Interviewer: The target is a VRR-NUC domain-containing protein, with this sequence: MLLFRIFTINGCVRKIARKRRRRSEYSETSPHAAALRELEKNPDLIKRNHEHYEQVRVLDWLYRNMRYVYEHTHATPNGGLRGIRTAIKMVAEGQKKGYPDLSIDLACGGYHGMRIEMKHGRNRLTPEQLVWMTRLTEAGYYCFEARSAAEAIKAITEYVCLD

The starting minibinder is: MSLEELEELLALAYPETVAEQYAAFKEFDKKLEKFLMTDPDEDEELYEKLYEKVVKMMDELKAEFEKLIEKYKKEAAQ

The two are predicted to dock like this:
Amino acid sequence: MLLFRIFTINGCVRKIARKRRRRSEYSETSPHAAALRELEKNPDLIKRNHEHYEQVRVLDWLYRNMRYVYEHTHATPNGGLRGIRTAIKMVAEGQKKGYPDLSIDLACGGYHGMRIEMKHGRNRLTPEQLVWMTRLTEAGYYCFEARSAAEAIKAITEYVCLD
Amino acid sequence: MSLEELEELLALAYPETVAEQYAAFKEFDKKLEKFLMTDPDEDEELYEKLYEKVVKMMDELKAEFEKLIEKYKKEAAQ
Repeated sequence: MLLFRIFTINGCVRKIARKRRRRSEYSETSPHAAALRELEKNPDLIKRNHEHYEQVRVLDWLYRNMRYVYEHTHATPNGGLRGIRTAIKMVAEGQKKGYPDLSIDLACGGYHGMRIEMKHGRNRLTPEQLVWMTRLTEAGYYCFEARSAAEAIKAITEYVCLD
Repeated sequence: MSLEELEELLALAYPETVAEQYAAFKEFDKKLEKFLMTDPDEDEELYEKLYEKVVKMMDELKAEFEKLIEKYKKEAAQ
């Protein structure tokens, strides 16, 4: 809703800009920087791994610009199979298909936390992903489907500015 | 009256003006995303330029909606 955003987000943008200018004096190497450097050297990696690199960009941005949020963010291990024994073990230990890629465990605006699914292009949620997004929304989580790192970062910024 | 209710009333009363503001807000969203993705450690001049543009665009959007709200209040009082 645009009036709400107009009257609330401008203060958030100013706060973030102030923090990011101060941070530049004490910058640390991001644990995600190696993957981003690899992409710079070989841009063809993005064609096969777009969601992966966009997720890495989100995590690198949070590390550099919102460290507290970063420290409350966890990635779901939704990687490809390493072998059938590993897949069986993960299911037995409770891994469920389709859980959102990123979980931000900070309560904001009456929500219990934020859950983000990273998608590329026009890819739709799988049935399992839709079930999880619905369950989590009904359980009081803010669920967001992001089509880019920039879109995810904007949504995270707006979420953490909720009262 | 909530901001949501007010926005709905403004959209009913001034549909073309509100549509223009929604389009302007989409342009603001693009600029905001570019600002957030710009690293001040890599390009401080671009970062500050985008920050000033984003704040100016938001202030202009706010000012236009405030003018529209005032117009609505005057017409509703008649």

Designer: All structures and binding effects here are computed, not measured.

Interviewer: Does D59E in the binder favour binding or disfavour it?

Designer: It is predicted to disfavour it strongly. D59, on the binder's third helix, hydrogen-bonds to target N10 and forms a salt bridge with target R14. With glutamate, the binder cannot be placed reliably. The charge is unchanged, so the extra carbon may spoil the geometry. The starting design remains the running best.

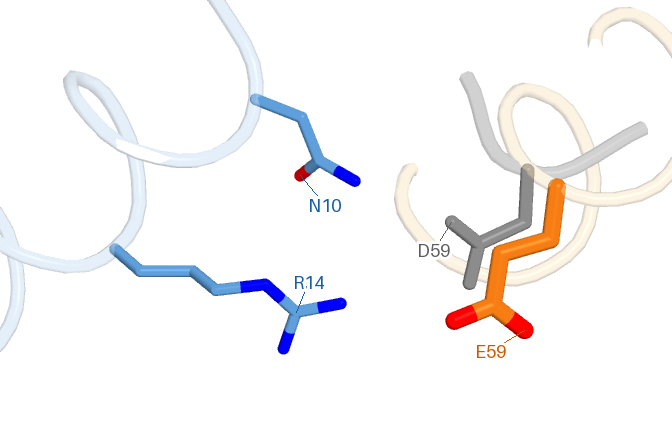
D59E laid onto the earlier pose, with the old side chain gray, the new one orange, and target N10 and R14 blue. Only one of the repeated predictions is pictured each time, with dashes for its possible hydrogen bonds; the text counts only contacts that most of the models share.

Interviewer: I only have budget for variants that improve binding. Does D41H qualify?

Designer: It doesn't; predicted binding falls sharply. D41 sits in the loop between the binder's second and third helices, against target S24. The histidine variant has no dependable binding position. Perhaps a small, negative side chain better suits this arginine-rich stretch of the target.

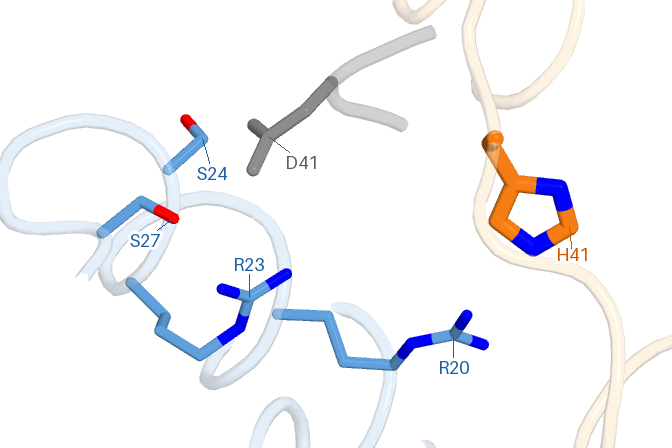
D41H laid onto the earlier pose, near target R20, R23 and S24.

Interviewer: How would L6N with E48V change the interaction?

Designer: The pair is expected to weaken it greatly. L6, on the binder's first helix, touches target L3, while binder E48, on the third, forms a salt bridge with target R21. No convincing complex emerges afterwards. One replacement makes a hydrophobic contact polar and the other removes a charge, so either could be responsible.

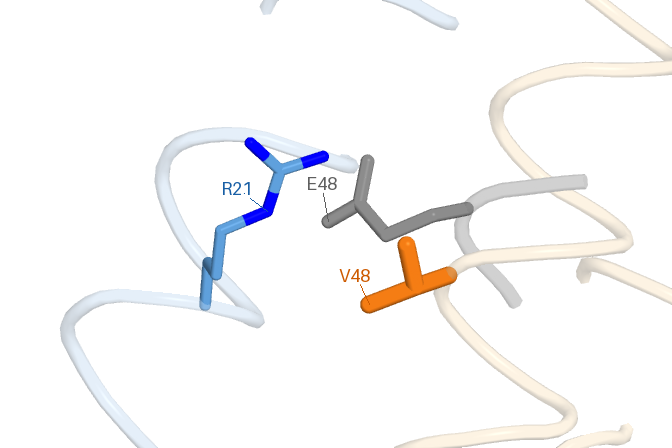
E48V beside target R21.

Interviewer: If we introduce L36M and E66D, should we expect the binder to improve?

Designer: No, expect a steep decline. Binder L36, late in the second helix, rests against target W61, I153 and K154, and its backbone hydrogen-bonds to target R20 and W61. Binder E66, on the third helix, touches target F7. The variant's placement is uncertain. Flexible methionine may fit less snugly, or aspartate may be too short.

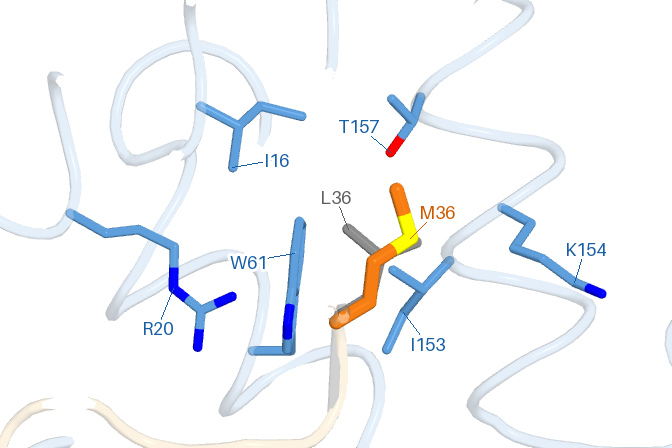
L36M among target R20, W61, I153 and K154.

Interviewer: Does V55I favour binding or disfavour it?

Designer: Neither, the prediction suggests. On the binder's third helix, valine touches target R14, and the slightly larger isoleucine also reaches target V13. The added contact brings no clear benefit, so the replacement is not kept.

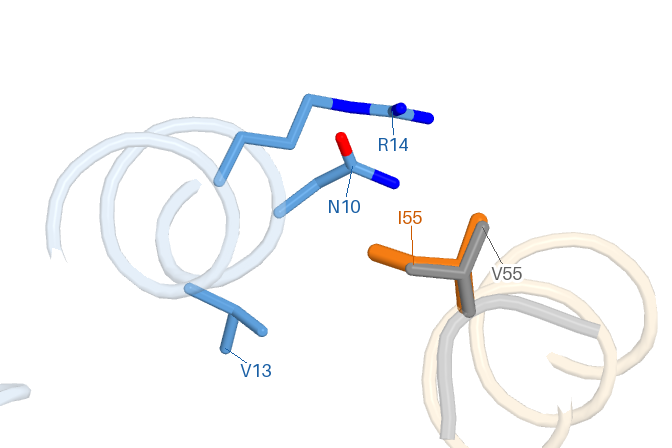
V55I beside target N10, V13 and R14.

Interviewer: Does L61W with E66Y qualify as an improvement?

Designer: It doesn't; predicted binding goes down. Both sit on the binder's third helix. Tryptophan keeps leucine's contact with target I6 and adds target L2, while tyrosine touches target F7 as glutamate does. Binder D29 gains packing against target K154, and binder D39 a salt bridge with target R64, but binder F25 loses target I6. The added bulk may disturb that hydrophobic patch.

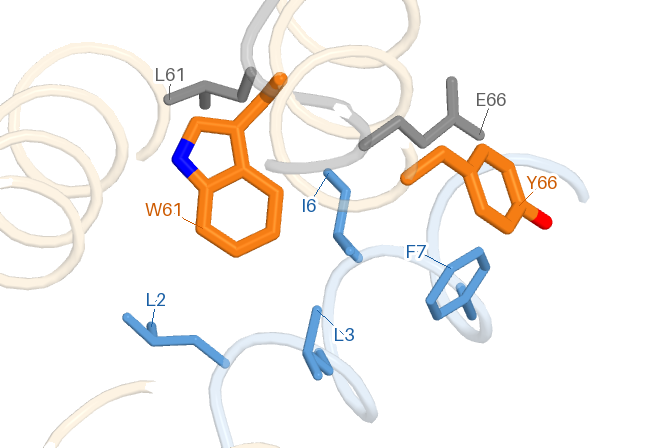
L61W and E66Y with target L2, L3, I6 and F7.

Interviewer: How would Y22H with M58I change the interaction?

Designer: It likely wouldn't, going by the prediction. Histidine, on the binder's second helix, keeps tyrosine's contact with target L2. Isoleucine, on the third, keeps target I9 and N10 and adds I6. Binder D39 gains a salt bridge with target R64 and binder V54 meets target V13, but binder V55 and D59 lose their respective packing and salt bridge with target R14. Gains and losses may cancel, and neither replacement is carried forward from this variant.

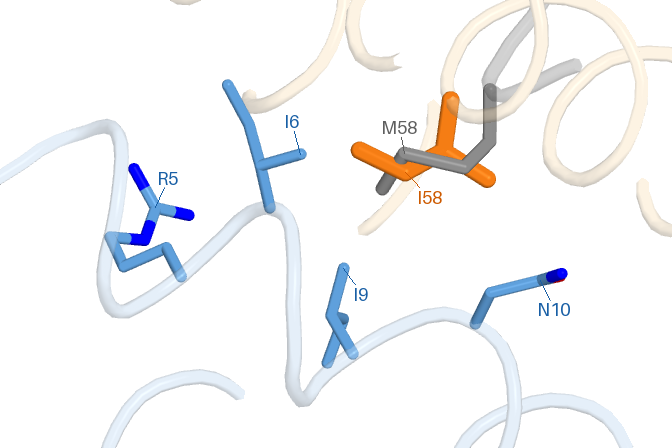
M58I with target R5, I6, I9 and N10.

Interviewer: If we introduce E33A, should we expect an improvement?

Designer: No, expect a large decline. E33, on the binder's second helix, lies against target A150 and K154, forming a salt bridge with the lysine. Alanine offers neither the reach nor the charge, which may be why no reliable complex emerges.

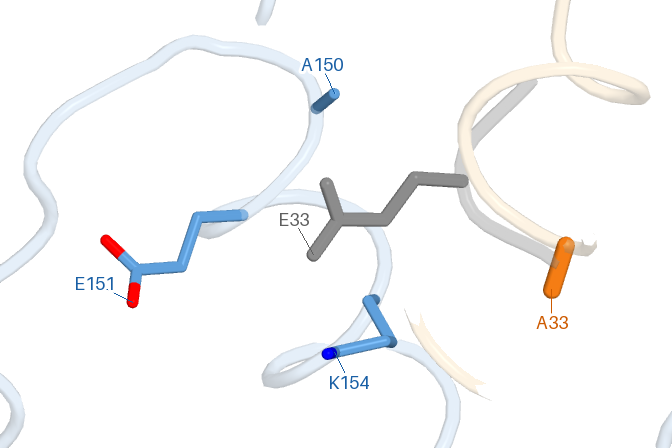
E33A laid onto the earlier pose, near target A150, E151 and K154.

Interviewer: Do L36F and E66Q together favour binding or disfavour it?

Designer: They are predicted to disfavour it heavily, leaving the binder without a clear position. A rigid ring may not fit leucine's place beside target W61, while glutamine removes a charge beside target F7. As with L36M and E66D, both positions change, so their effects cannot be separated.

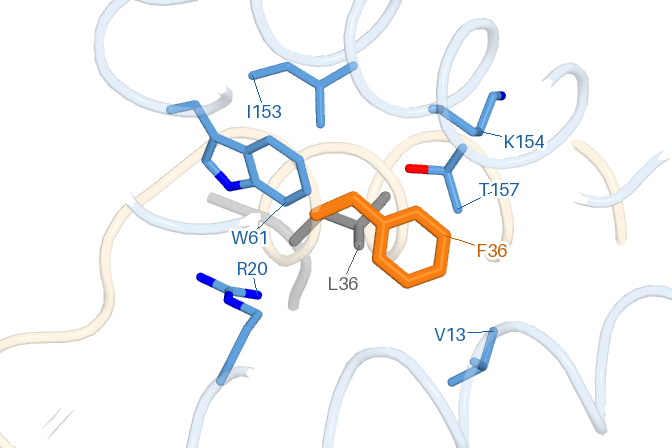
L36F laid onto the earlier pose, among target R20, W61, I153 and K154.

Interviewer: If I pay only for better binding, does E33Y qualify?

Designer: It doesn't; computed binding drops a long way, with no trustworthy arrangement of the complex. Tyrosine supplies bulk but cannot replace glutamate's salt bridge with target K154. Small and large neutral residues both fare badly, suggesting that charge is part of what this position needs.

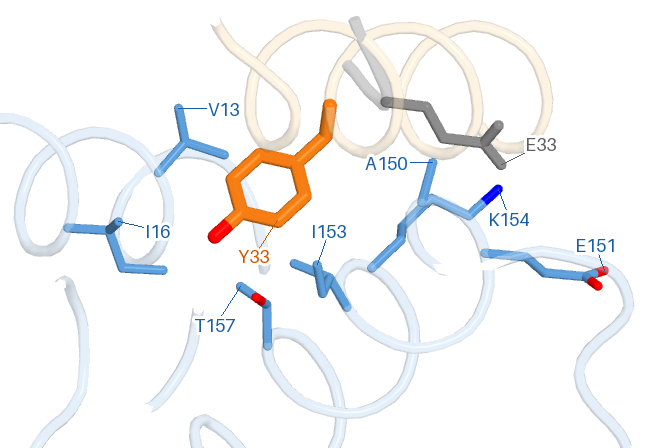
E33Y laid onto the earlier pose, near target A150, I153 and K154.

Interviewer: How would E33D with K62R change the interaction?

Designer: It is predicted to become much weaker, with no settled binding position, although both charges are preserved. Aspartate may fall short of target K154. Alternatively, arginine's broad tip may fit poorly where K62, on the binder's third helix, lies against target I6 and F7.

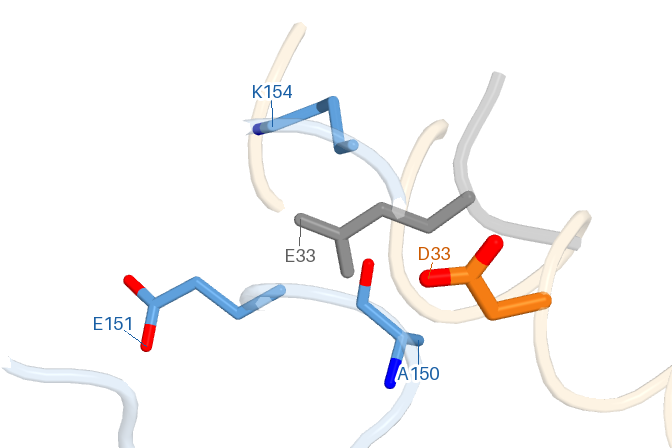
E33D laid onto the earlier pose, near target A150, E151 and K154.

Interviewer: Should we expect P40E to improve the binder?

Designer: No, expect a severe decline. P40, in the binder's loop, rests against target R20. Glutamate could in principle pair with that arginine, yet the variant cannot be placed with confidence. Proline restricts the backbone, so it may be holding the loop in shape.

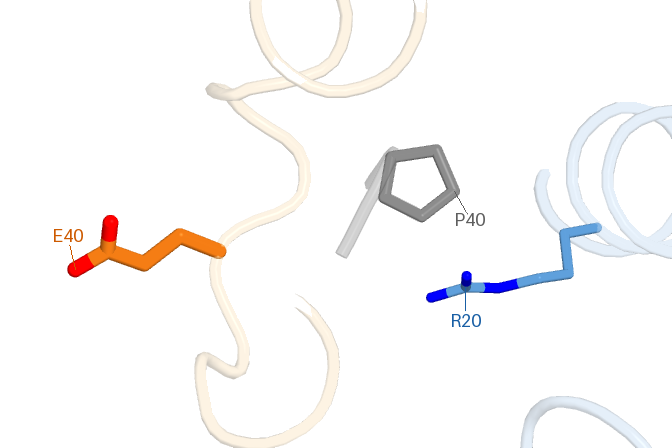
P40E laid onto the earlier pose, beside target R20.

Interviewer: Does V54W favour binding or disfavour it?

Designer: It strongly disfavours it in the prediction. V54, on the binder's third helix, only grazes target V13, and tryptophan yields no credible complex. A light contact need not mean spare room, and the large ring may crowd the target or the binder's own helices.

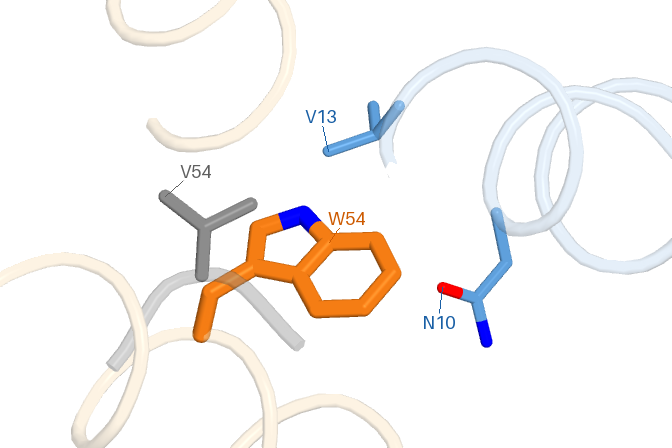
V54W laid onto the earlier pose, near target N10 and V13.

Interviewer: Does L32W with T38V qualify for my budget?

Designer: It qualifies; predicted binding rises greatly, and this variant becomes the running best. On the binder's second helix, L32 touches only target K154. Tryptophan also reaches target I9, V13 and T157 and hydrogen-bonds to target E158. In the loop, valine keeps threonine's backbone hydrogen bond to target R20.

Elsewhere, binder F28 meets target I9, and the backbone of binder F35 hydrogen-bonds to target R20. Binder L36 trades target I153 for T157, while binder E33 and V55 lose packing against target K154 and R14, respectively. Tryptophan's broad ring and hydrogen-bond donor plausibly suit this partly hydrophobic, partly polar surface, but no variant separates the two replacements.

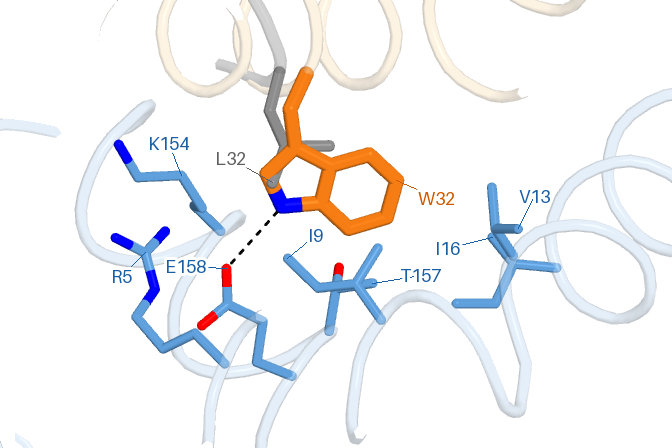
L32W among target I9, V13, K154, T157 and E158.

Interviewer: How would adding D39N to that design change the interaction?

Designer: It is expected to weaken it drastically. In the running best, the binder's loop residue D39 forms a salt bridge with target R64. With asparagine, the binding position becomes uncertain. The two side chains are similar in size, which points to the lost charge.

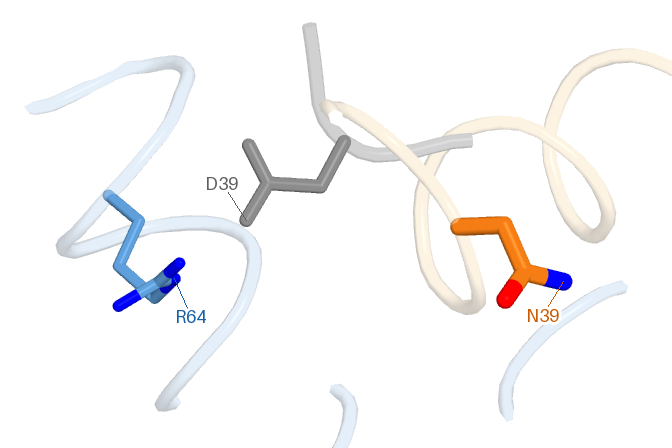
D39N laid onto the earlier pose, beside target R64.

Interviewer: If we introduce L36K and Y51H, should we expect an improvement?

Designer: No, expect a major decline, with no reliable complex. Binder L36 now nestles against target W61, K154 and T157, where lysine would bring positive charge close to another lysine. Binder Y51, on the third helix, spans target R14, A17 and R21, and the smaller histidine may cover them less well. Either could explain the result.

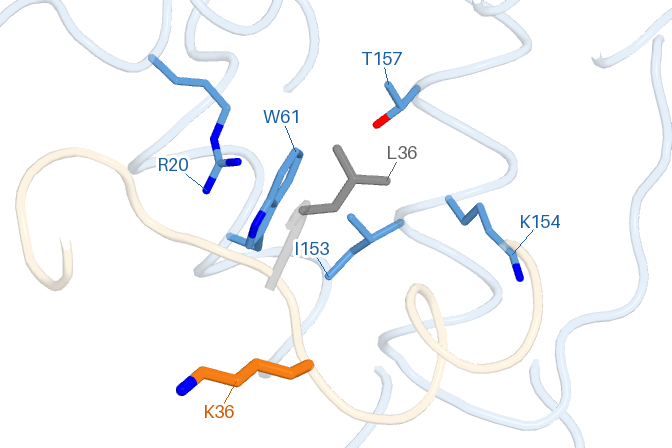
L36K laid onto the earlier pose, among target R20, W61, K154 and T157.

Interviewer: Does M58I alone, added to the running best, favour binding or disfavour it?

Designer: It is predicted to favour it strongly, and it is carried forward. Isoleucine touches target I6, I9 and N10, just as methionine does in this background. Binder L61 gains contact with target I6 and binder K62 hydrogen-bonds to target N10, while binder W32 and E48 lose packing against target V13 and R21, respectively.

The stiffer, branched side chain may seat the helix better, though the contacts don't explain so large a gain. The flat result alongside Y22H could mean that histidine offsets the benefit, or that the benefit depends on L32W and T38V.

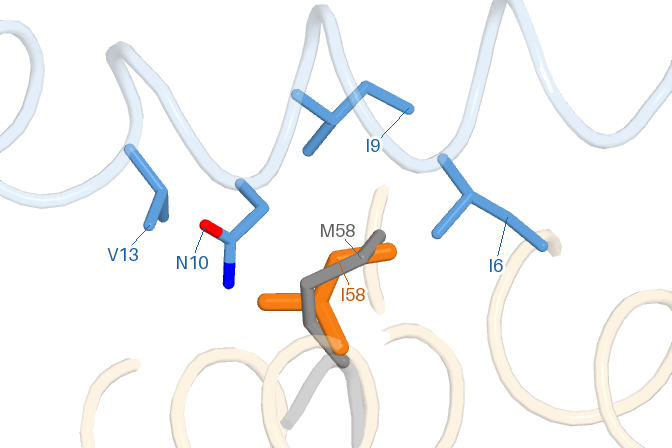
M58I with target I6, I9, N10 and V13.

Interviewer: Does E4Q with Y51H qualify as an improvement?

Designer: It doesn't; modelled binding falls steeply, and the binder has no well-defined placement. Glutamine removes the charge from E4, which touches target M1 from the binder's first helix. Histidine again shrinks the ring lying across target R14, A17 and R21. Both variants containing Y51H fare badly, which casts suspicion on it without isolating it.

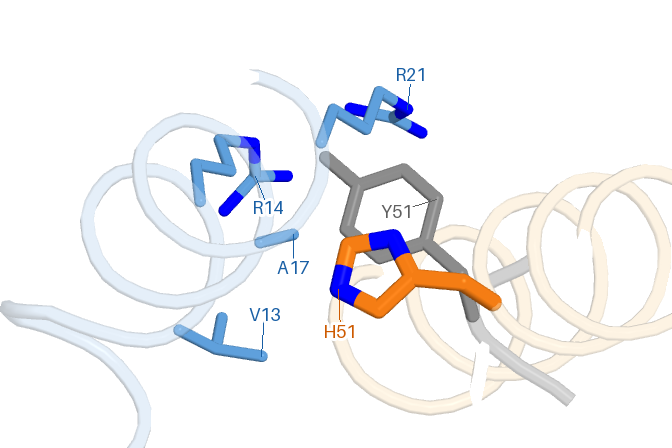
Y51H laid onto the earlier pose, near target R14, A17 and R21.

Interviewer: Which design is best overall?

Designer: The one carrying L32W, T38V and M58I, predicted to bind far better than the start and with a confidently modelled interface: MSLEELEELLALAYPETVAEQYAAFKEFDKKWEKFLMVDPDEDEELYEKLYEKVVKMIDELKAEFEKLIEKYKKEAAQ

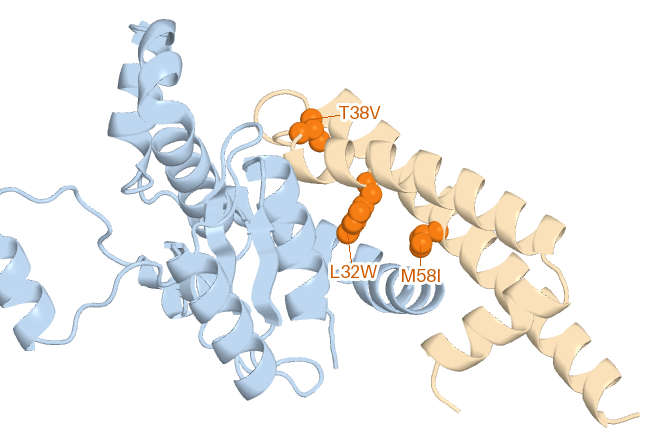
The final complex, with the target pale blue, the binder pale orange, and side chains that differ from the start as orange spheres.

Interviewer: What does this target want from a binder?

Designer: The predictions favour hydrophobic cover for target L2, L3, I6 and I9, supplied by binder Y22, F25, F28, L61 and F65, with isoleucine at 58. They favour tryptophan at binder position 32, reaching from target I9 to K154 and E158, in combination with valine at 38. The best design also keeps leucine at 36 against target W61 and tyrosine at 51 across target R14, A17 and R21.

Around those contacts, they favour acidic side chains facing the target's positive charges: binder D29 and E33 at target K154, binder D39 and D41 at target R23 in the final complex, and binder E48 and D59 at target R21 and R14, respectively. Binder E7 hydrogen-bonds to the backbone of target L2 and L3.

In the binder, the predictions argue against neutralising 33, 39 or 41, lengthening D59, swapping P40 for glutamate, or putting tryptophan at 54. Replacing L36 or Y51, or enlarging 61 and 66 together, also looks unfavourable, though that evidence comes only from paired replacements.